A nanobody against a bacterial MBL fold metallo-hydrolase

The target is a bacterial MBL fold metallo-hydrolase: MILETLEVGPLAVNCYVLGSRDGGEGVIIDPGDEPDEIMRVVKAHRLSGKIRYILATHGHFDHVGAAKRLKELTSAPFLIHKNDLELLDILEEQAGYFGCPEVEKPHVDRFVVDGDVISFDNIELRVAHTPGHSKGGVCYLTEDRVFVGDTLFAGSVGRTDFPGCSSEELANSIRSKLLSLGDGVKVYPGHGPTTTIGRERRSNPFLVGLRF

The starting nanobody, numbered sequentially like the target, is: QVQLQESGGGLVQAGGSLRLSCAASGRTSGIELMGWFRKAPGKEREFVAAINLSDGIIYYADSVKGRFAFSRDNAKNTVYLQMNSLKPEDTAVYYCVALLDGKESSSFGAQQVYWGQGTQVTVSS

In silico complex, binder last:
């Protein structure tokens, strides 16, 4: 499996380009900015014309800011959890809050829900609904990897101080959907370095009370 | 903002004792958890002991239960780690940590965590 990480935009969001193989089918997770750089990586792995889905972990502007342009460039559908539609409606306000340029609202082609399976070639991504940082936050899971957006970070967890956030929901999401995974499962967050479930179980101070 | 000042590290023989302290200053009213983590050479940082300040429940790592005792002085915003029966395996940099209640966040979507600079504990055989 091909996995490329691009750090994009003013908030340094991790965009993930997944491919089954060189010249195979692919997906793009959290295309926050810099659509031409994302497409350069897509082309470098010969995934042009074979991007099957554009996936969002949640509806914050820095994770979806290039989605409209990438839909045009790839003809791929854009998928998000329905509970984050209201965030898409306020993308200008979000960007303005952080002093960032406006982003264009993408049309949502399909919704994901908890338990969905998204496939490209022989690769399967299972969807886990992990609300708390946003109402519609999701993780995308393979057998040994999880793309968690802003639910879990190396050494921290998602902020819950915006309207519609819930620290209780976030804790429940991490406990039930992430800490149930094996220690060797690699974590690909929306910001910052990769980690593992085992490392965060042992060293993440926000998870001390969640072990039980 | 919260500042954490650690003290009490040093060199000790196996079987000996040390007492670490961590004093918190600044906006301490929002702290939900204070505790200790350690980083040994060649190992990942690991949990040692912590207190949830809302309910007073104290947590210990299995490797230190019965040997280490966590306490606090609320009047001084200070937590302590009494380390008894020290072993060479306890050799590490010990870091104090403070967590806020989720009402303060970093600029990139993560909850704010505060770490001390660390204090070296070395246990000779």
């Amino acid at each position: 499996m091909i996995l490329e990480t691009l750090e994009v935009g003013p908030l340094a969001v991790n965009c993930y380009v997944l491919g089954s193989r060189d010249g195979g089918e692919g997906v793009i997770i959290d295309p926050g900015d810099e659509p031409d750089e994302i497409m350069r990586v897509v082309k470098a792995h010969r995934l042009s014309g074979k991007i099957r889905y554009i996936l969002a972990t949640h509806g914050h502007f820095d994770h979806v800011g290039a989605a409209k342009r990438l839909k045009e460039l790839t003809s791929a559908p854009f998928l998000i959890h329905k509970n984050d539609l209201e965030l898409l409606d306020i993308l200008e306000e979000q960007a303005g809050y952080f002093g960032c340029p406006e982003v264009e609202k993408p049309h949502v082609d399909r919704f994901v829900v908890d338990g969905d399976v998204i496939s490209f070639d022989n690769i399967e991504l299972r969807v886990a609904h992990t609300p708390g940082h946003s109402k519609g936050g999701v993780c995308y899971l393979t057998e040994d990897r999880v793309f968690v957006g802003d639910t879990l970070f190396a050494g921290s967890v998602g902020r819950t101080d915006f309207p519609g956030c819930s620290s209780e929901e976030l804790a429940n999401s991490i406990r039930s959907k992430l800490l149930s995974l094996g220690d060797g499962v690699k974590v690909y967050p929306g910001h910052g370095p990769t980690t593992t479930i085992g490392r965060e179980r042992r060293s993440n101070p926000f998870l001390v009370g969640l072990r039980f | 903002q919260v500042q954490l000042q650690e003290s009490g590290g040093g060199l000790v023989q196996a079987g000996g004792s040390l007492r670490l302290s961590c004093a918190a200053s600044g906006r301490t009213s929002g702290i939900e958890l204070m505790g200790w983590f350690r980083k040994a050479p060649g190992k990942e940082r690991e949990f040692v002991a912590a207190i949830n300040l809302s309910d007073g429940i104290i947590y210990y790592a299995d490797s230190v239960k019965g040997r280490f005792a966590f306490s606090r002085d609320n009047a001084k915003n200070t937590v302590y780690l009494q380390m008894n029966s020290l072993k060479p395996e306890d050799t590490a940099v010990y870091y104090c940590v403070a967590l806020l209640d989720g009402k303060e966040s970093s600029s990139f979507g993560a909850q704010q965590v505060y770490w001390g600079q660390g204090t070296q504990v070395t246990v000779s055989s």

All structures and binding outcomes here were predicted by computer, not measured.

The first mutant changed G to N at position 109, in CDR3, and was predicted to be neutral relative to the starting design, which remained the baseline. N109 kept glycine's backbone hydrogen bond with target R159, touched target F153 and hydrogen-bonded to target H191. Binder K103 and S107 also gained contacts with the target. There was evidently room for a side chain here, but filling it brought no clear advantage.

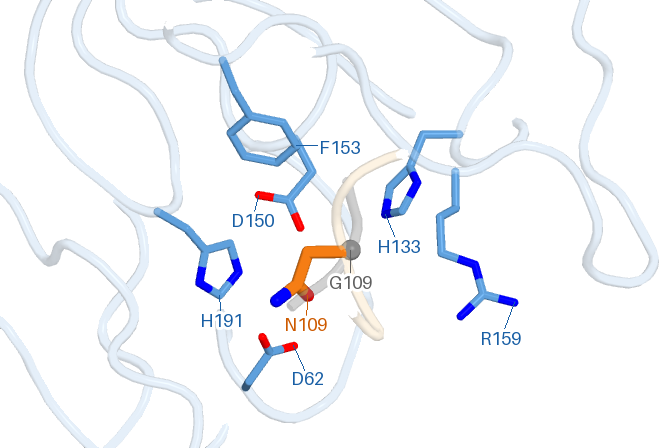
G to N at position 109, with the old side chain gray, the new one orange and target residues, including F153, R159 and H191, blue. These views use one predicted model apiece and draw its polar contacts as dashes; the text follows the consensus of the predictions, so the two can differ.

With Q to L at position 111, also in CDR3, the modelled interaction got weaker. Leucine preserved the backbone hydrogen bonds with target S156 and V157 and still lay against V157 and F206, adding a contact with R159. However, it had no amide to repeat glutamine's side-chain hydrogen bond to the backbone of target G158, which was probably the costly loss.

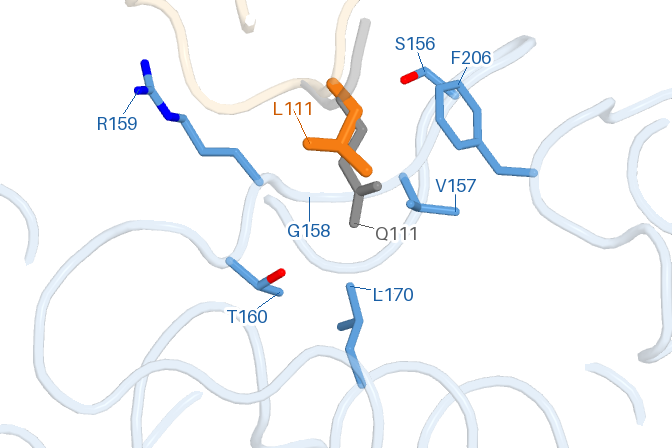
Q to L at position 111, with target S156, V157, G158, R159 and F206.

Next door, A to T at position 110 was computed to be unfavorable. Both side chains rested against target F153, so the contacts did not reveal the cause. A branched, partly polar threonine may fit beside that ring less comfortably than a methyl group.

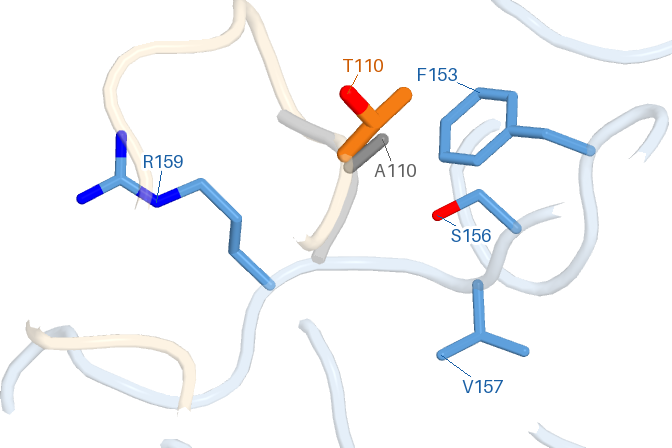
A to T at position 110, with target F153, S156, V157 and R159.

Replacing S with R at CDR3 position 105 left predicted affinity about the same, and the baseline stood. Serine had touched target R159, whereas arginine lay against target Y97. Binder D101 also came close to the like-charged target D161, so any gain from the new contact may have been offset.

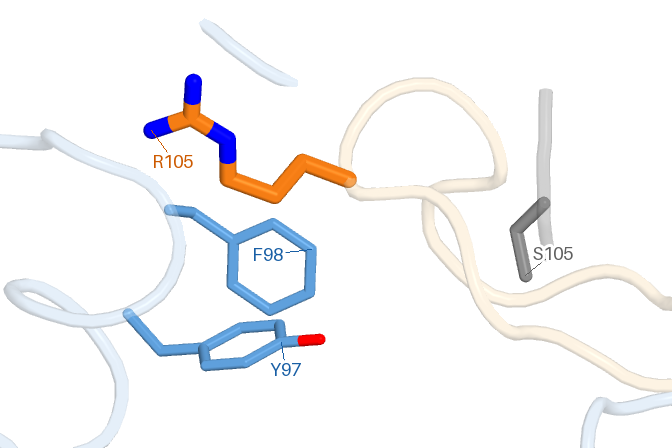
S to R at position 105, with target Y97 and F98 and the old binder laid onto the new pose.

The replacement of Q by K at CDR3 position 112 was predicted to stabilize the complex, and this mutant became the baseline. Glutamine and lysine both only grazed target F206, so direct contacts did not explain the gain. An effect on loop shape or overall charge was possible, but neither was established.

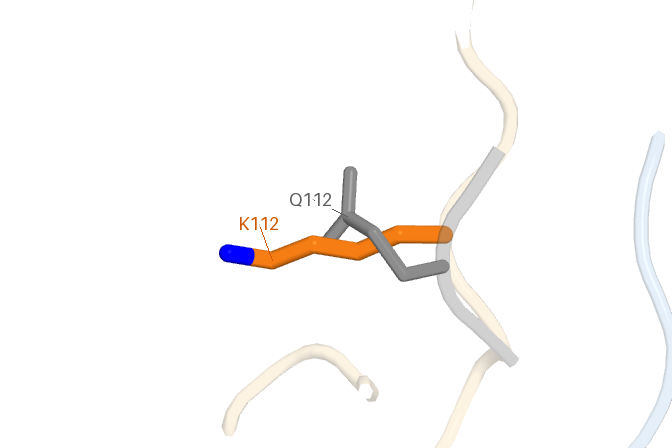
Q to K at position 112, with no target residue close enough to be drawn.

On the K112 baseline, V to I at position 97, at the base of CDR3, was expected to reduce affinity. Valine had sat firmly against target P205, but the larger isoleucine hardly reached it, and framework residue F37 lost its contact with target V208. The extra methyl group may have disturbed the fit of this hydrophobic surface.

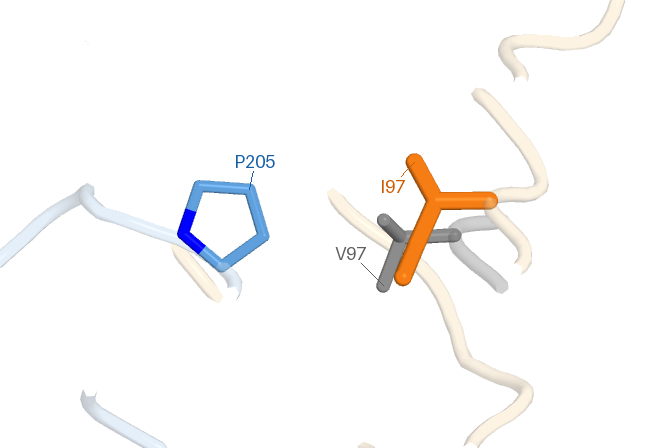
V to I at position 97, with target P205.

Changing G to D at position 109 was predicted to be deleterious. Like asparagine, aspartate kept the backbone bond with target R159, touched F153 and hydrogen-bonded to H191, while binder F108 gained contacts with target F98 and F162. But it also placed a negative charge near target D62 and D150. Since the similarly sized, uncharged asparagine had been tolerated, repulsion was the likeliest explanation.

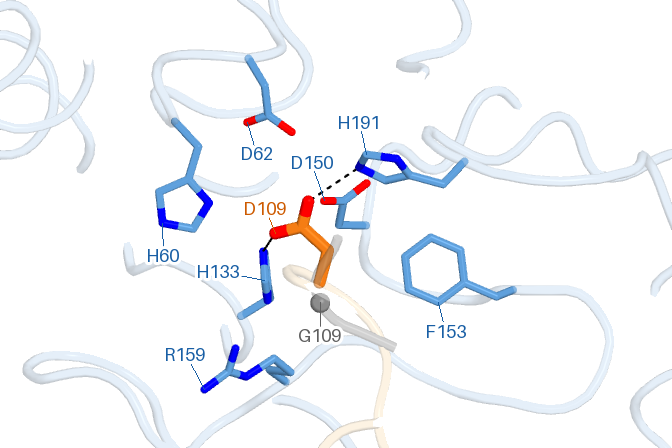
G to D at position 109, with target D62, D150, F153, R159 and H191.

A mutant with S to I at CDR3 position 107 was computed to bind about as well as the baseline and was not kept. Serine had only brushed target L11, while isoleucine settled against both L11 and F98. The hydrophobic pairing was chemically sensible, yet it brought no detectable benefit.

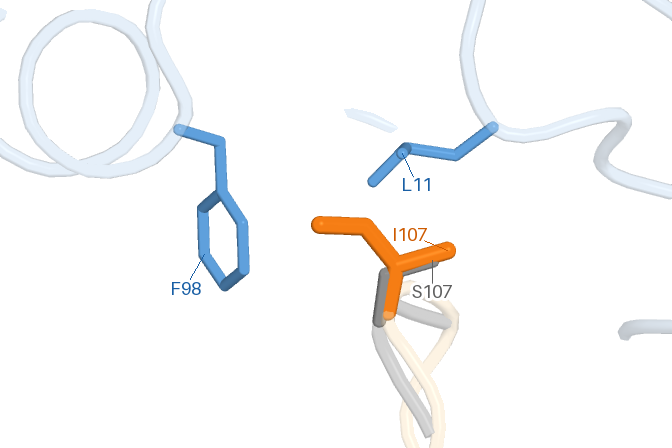
S to I at position 107, with target L11 and F98.

The modelled interaction weakened with F to T at CDR3 position 108. In this baseline, phenylalanine lay against target H191 and hydrogen-bonded to it through the backbone. Threonine did both as well, leaving the decline without a clear structural explanation.

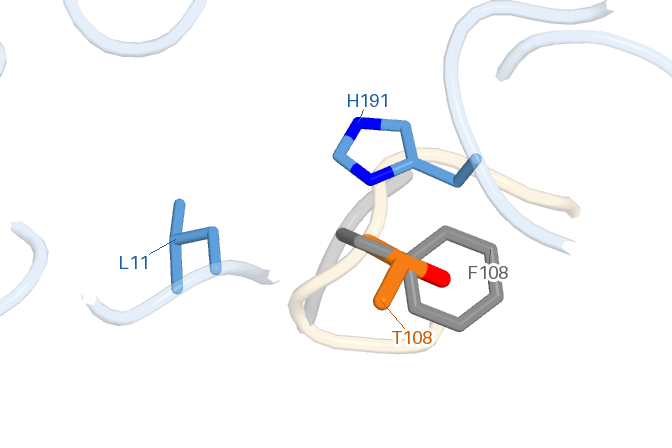
F to T at position 108, with target L11 and H191.

Shortening V to A at CDR3 position 113 was expected to enhance affinity, and it joined K112 in a new baseline. Valine had touched target P205 and F206, whereas alanine touched only F206. The mutant thus improved while losing a contact, perhaps because removing the branched side chain let the neighboring residues settle more comfortably.

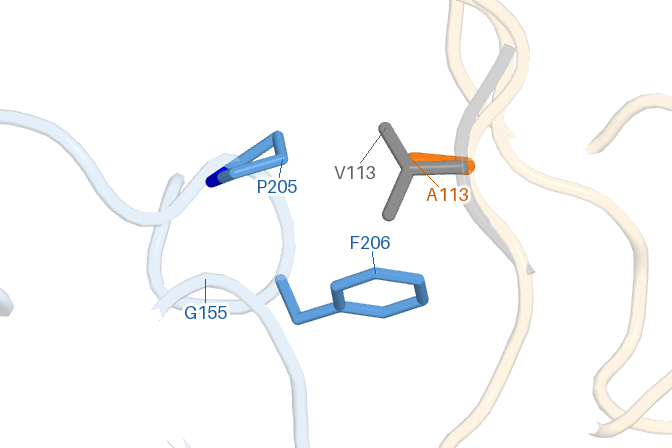
V to A at position 113, with target G155, P205 and F206.

Against the baseline carrying K112 and A113, Y to S at position 59, in CDR2, was predicted to destabilize the complex. The tyrosine had spanned target V208, G209 and F212, but serine made no lasting contact. Framework residue F47 also lost touch with target F212, suggesting that the two binder rings held this part of the target together.

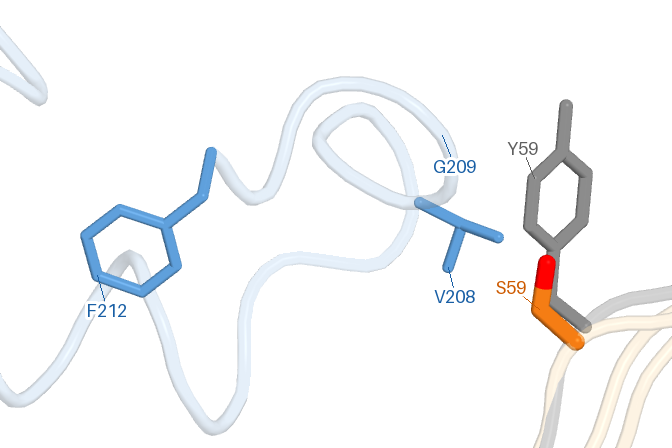
Y to S at position 59, with target V208, G209 and F212.

Exchanging L for V at CDR3 position 99 was computed to be neutral, so leucine stayed. The shorter hydrophobic side chain still reached target P205 and F206, which probably accounted for the tolerance. Framework residue E44 gained a salt bridge with target R199, with no evident net benefit.

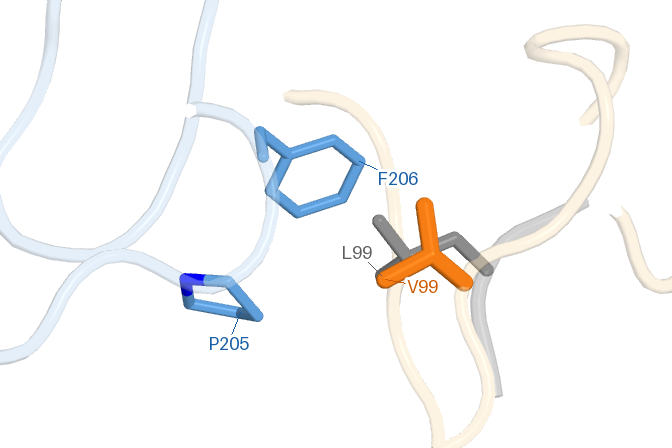
L to V at position 99, with target P205 and F206.

F to T at position 108 was then tried on the baseline containing A113, where it made little difference to predicted binding and was not adopted. Both residues touched target H191, and threonine added a backbone hydrogen bond to it that phenylalanine lacked in this background. That bond may have compensated for the smaller side chain. Set beside the earlier decline, the result cautioned against treating a replacement's effect as independent of its background.

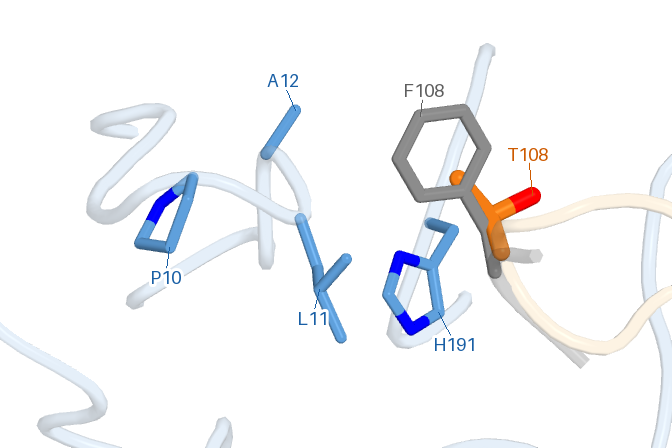
F to T at position 108, with target P10, L11, A12 and H191.

For A to P at position 113, the modelled interaction was essentially unchanged, and alanine was retained. Proline kept the contact with target F206, and the salt bridge between binder E44 and target R199 appeared again. Like alanine, proline lacks valine's branching next to the backbone, so shape may have mattered here more than size alone.

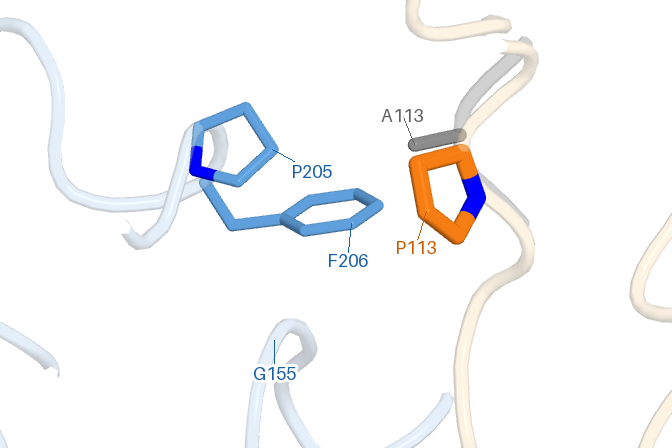
A to P at position 113, with target G155, P205 and F206.

The replacement of G by H at position 109 was predicted to be neutral, leaving the baseline in place. Histidine touched target F153 and H191 and preserved the backbone bond with R159. Binder S107 gained its own backbone bond to R159, while binder F108 traded target H191 for F98. Tolerance of this larger, usually uncharged residue supported the idea that aspartate's problem had been charge.

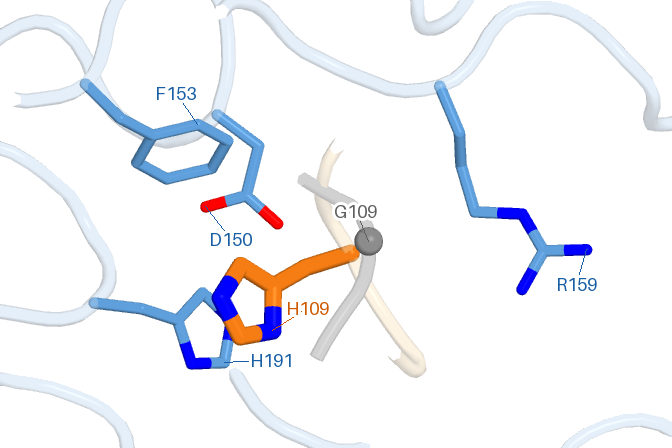
G to H at position 109, with target D150, F153, R159 and H191.

In CDR1, L to Y at position 33 was computed to be unfavorable. Tyrosine touched target V208 just as leucine had, but binder F37 lost V208 and binder V97 lost target P205. The bulkier ring may have propped the surfaces apart, preserving its own contact at its neighbors' expense.

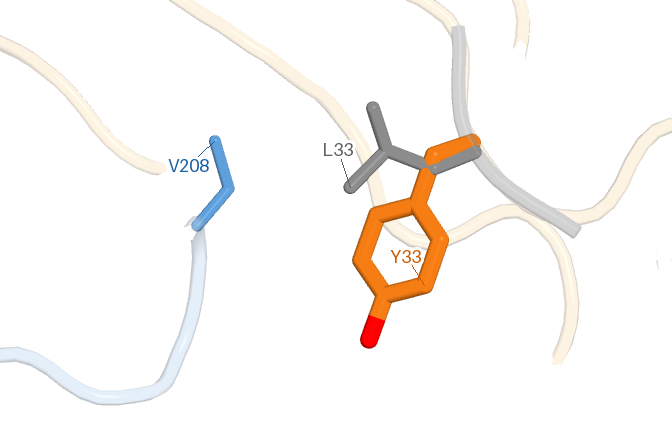
L to Y at position 33, with target V208.

Changing A to Y at position 50, in CDR2, was expected to reduce affinity sharply. Alanine had been at the edge of contact with target V208. Tyrosine pressed against V208, G209 and F212 and hydrogen-bonded to the G209 backbone. In exchange, binder L33 and Y59 both lost V208, and binder F47 lost its backbone hydrogen bond with target R202. The new ring seemed to wedge into an already well-fitted patch and displace the residues serving it.

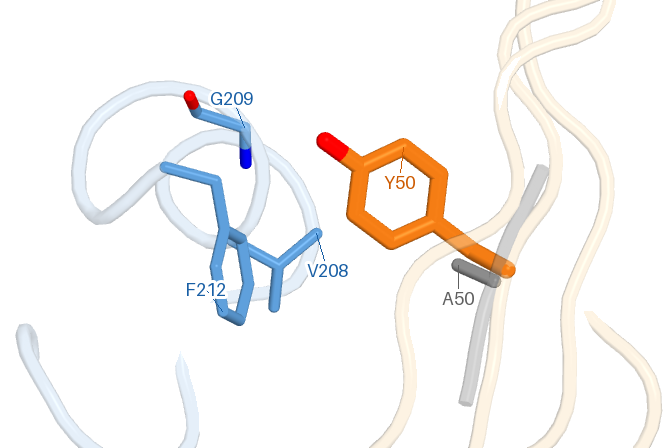
A to Y at position 50, with target V208, G209 and F212.

With Y to T at position 59, the modelled interaction became weaker. Like serine, threonine kept none of tyrosine's steady contacts with target V208, G209 and F212, and binder F47 again lost F212. Both small residues retained a hydroxyl group, so the reach and broad face of the ring were probably what mattered.

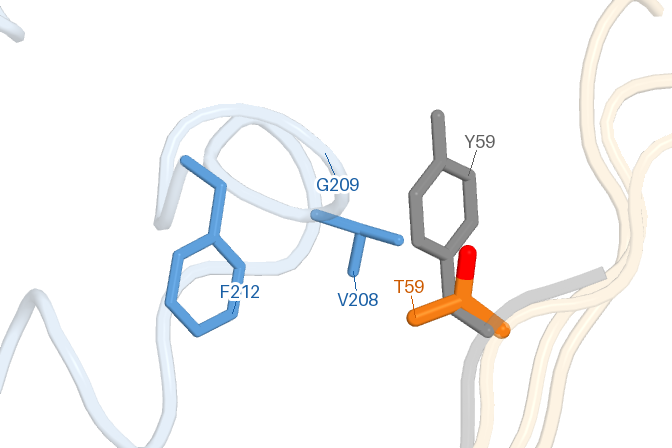
Y to T at position 59, with target V208, G209 and F212.

The best design overall carried Q to K at position 112 and V to A at position 113. It was predicted to bind far more strongly than the starting nanobody, with a confidently modelled interface. Its sequence is: QVQLQESGGGLVQAGGSLRLSCAASGRTSGIELMGWFRKAPGKEREFVAAINLSDGIIYYADSVKGRFAFSRDNAKNTVYLQMNSLKPEDTAVYYCVALLDGKESSSFGAQKAYWGQGTQVTVSS

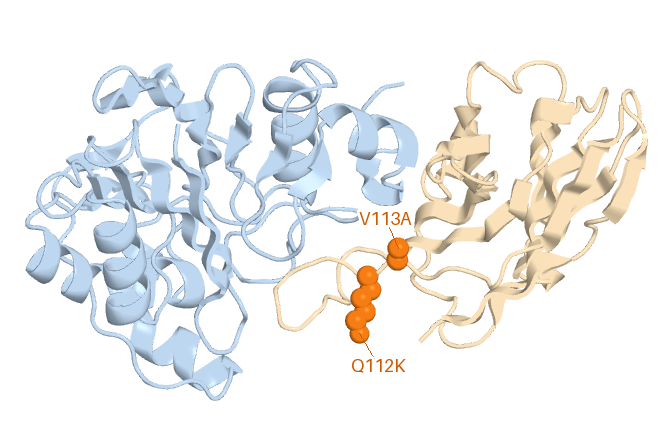
The final complex, with the target pale blue, the binder pale orange and the side chains that differ from the start shown as orange spheres.

Taken together, the predictions favored a close hydrophobic fit around target P205, F206, V208 and F212, supplied by binder L33, F37, F47, Y59, V97, L99, A113 and W115. Position 59 did best with its aromatic ring, and position 99 accepted leucine or valine. Extra bulk at 33, 50 or 97 was disfavored and came with lost contacts nearby. Position 113 preferred alanine or proline to valine, and lysine was favored over glutamine at 112 for reasons the contacts left open. At this patch, binder E44 also formed a salt bridge with target R202, although that position was never varied.

Along the target loop from S156 to R159, the predictions favored backbone hydrogen bonds from binder 109 and 111, with glutamine at 111 to bond to target G158 and a small alanine at 110 beside target F153. Position 109 accepted glycine, asparagine or histidine, but negative charge there, near target D62 and D150, was best avoided. Phenylalanine was the safer choice at 108, and the larger side chains tried at 105 and 107 added nothing. Overall, the predictions favored side chains that preserved these hydrogen bonds and left the hydrophobic patch uncrowded over those that simply made more contacts.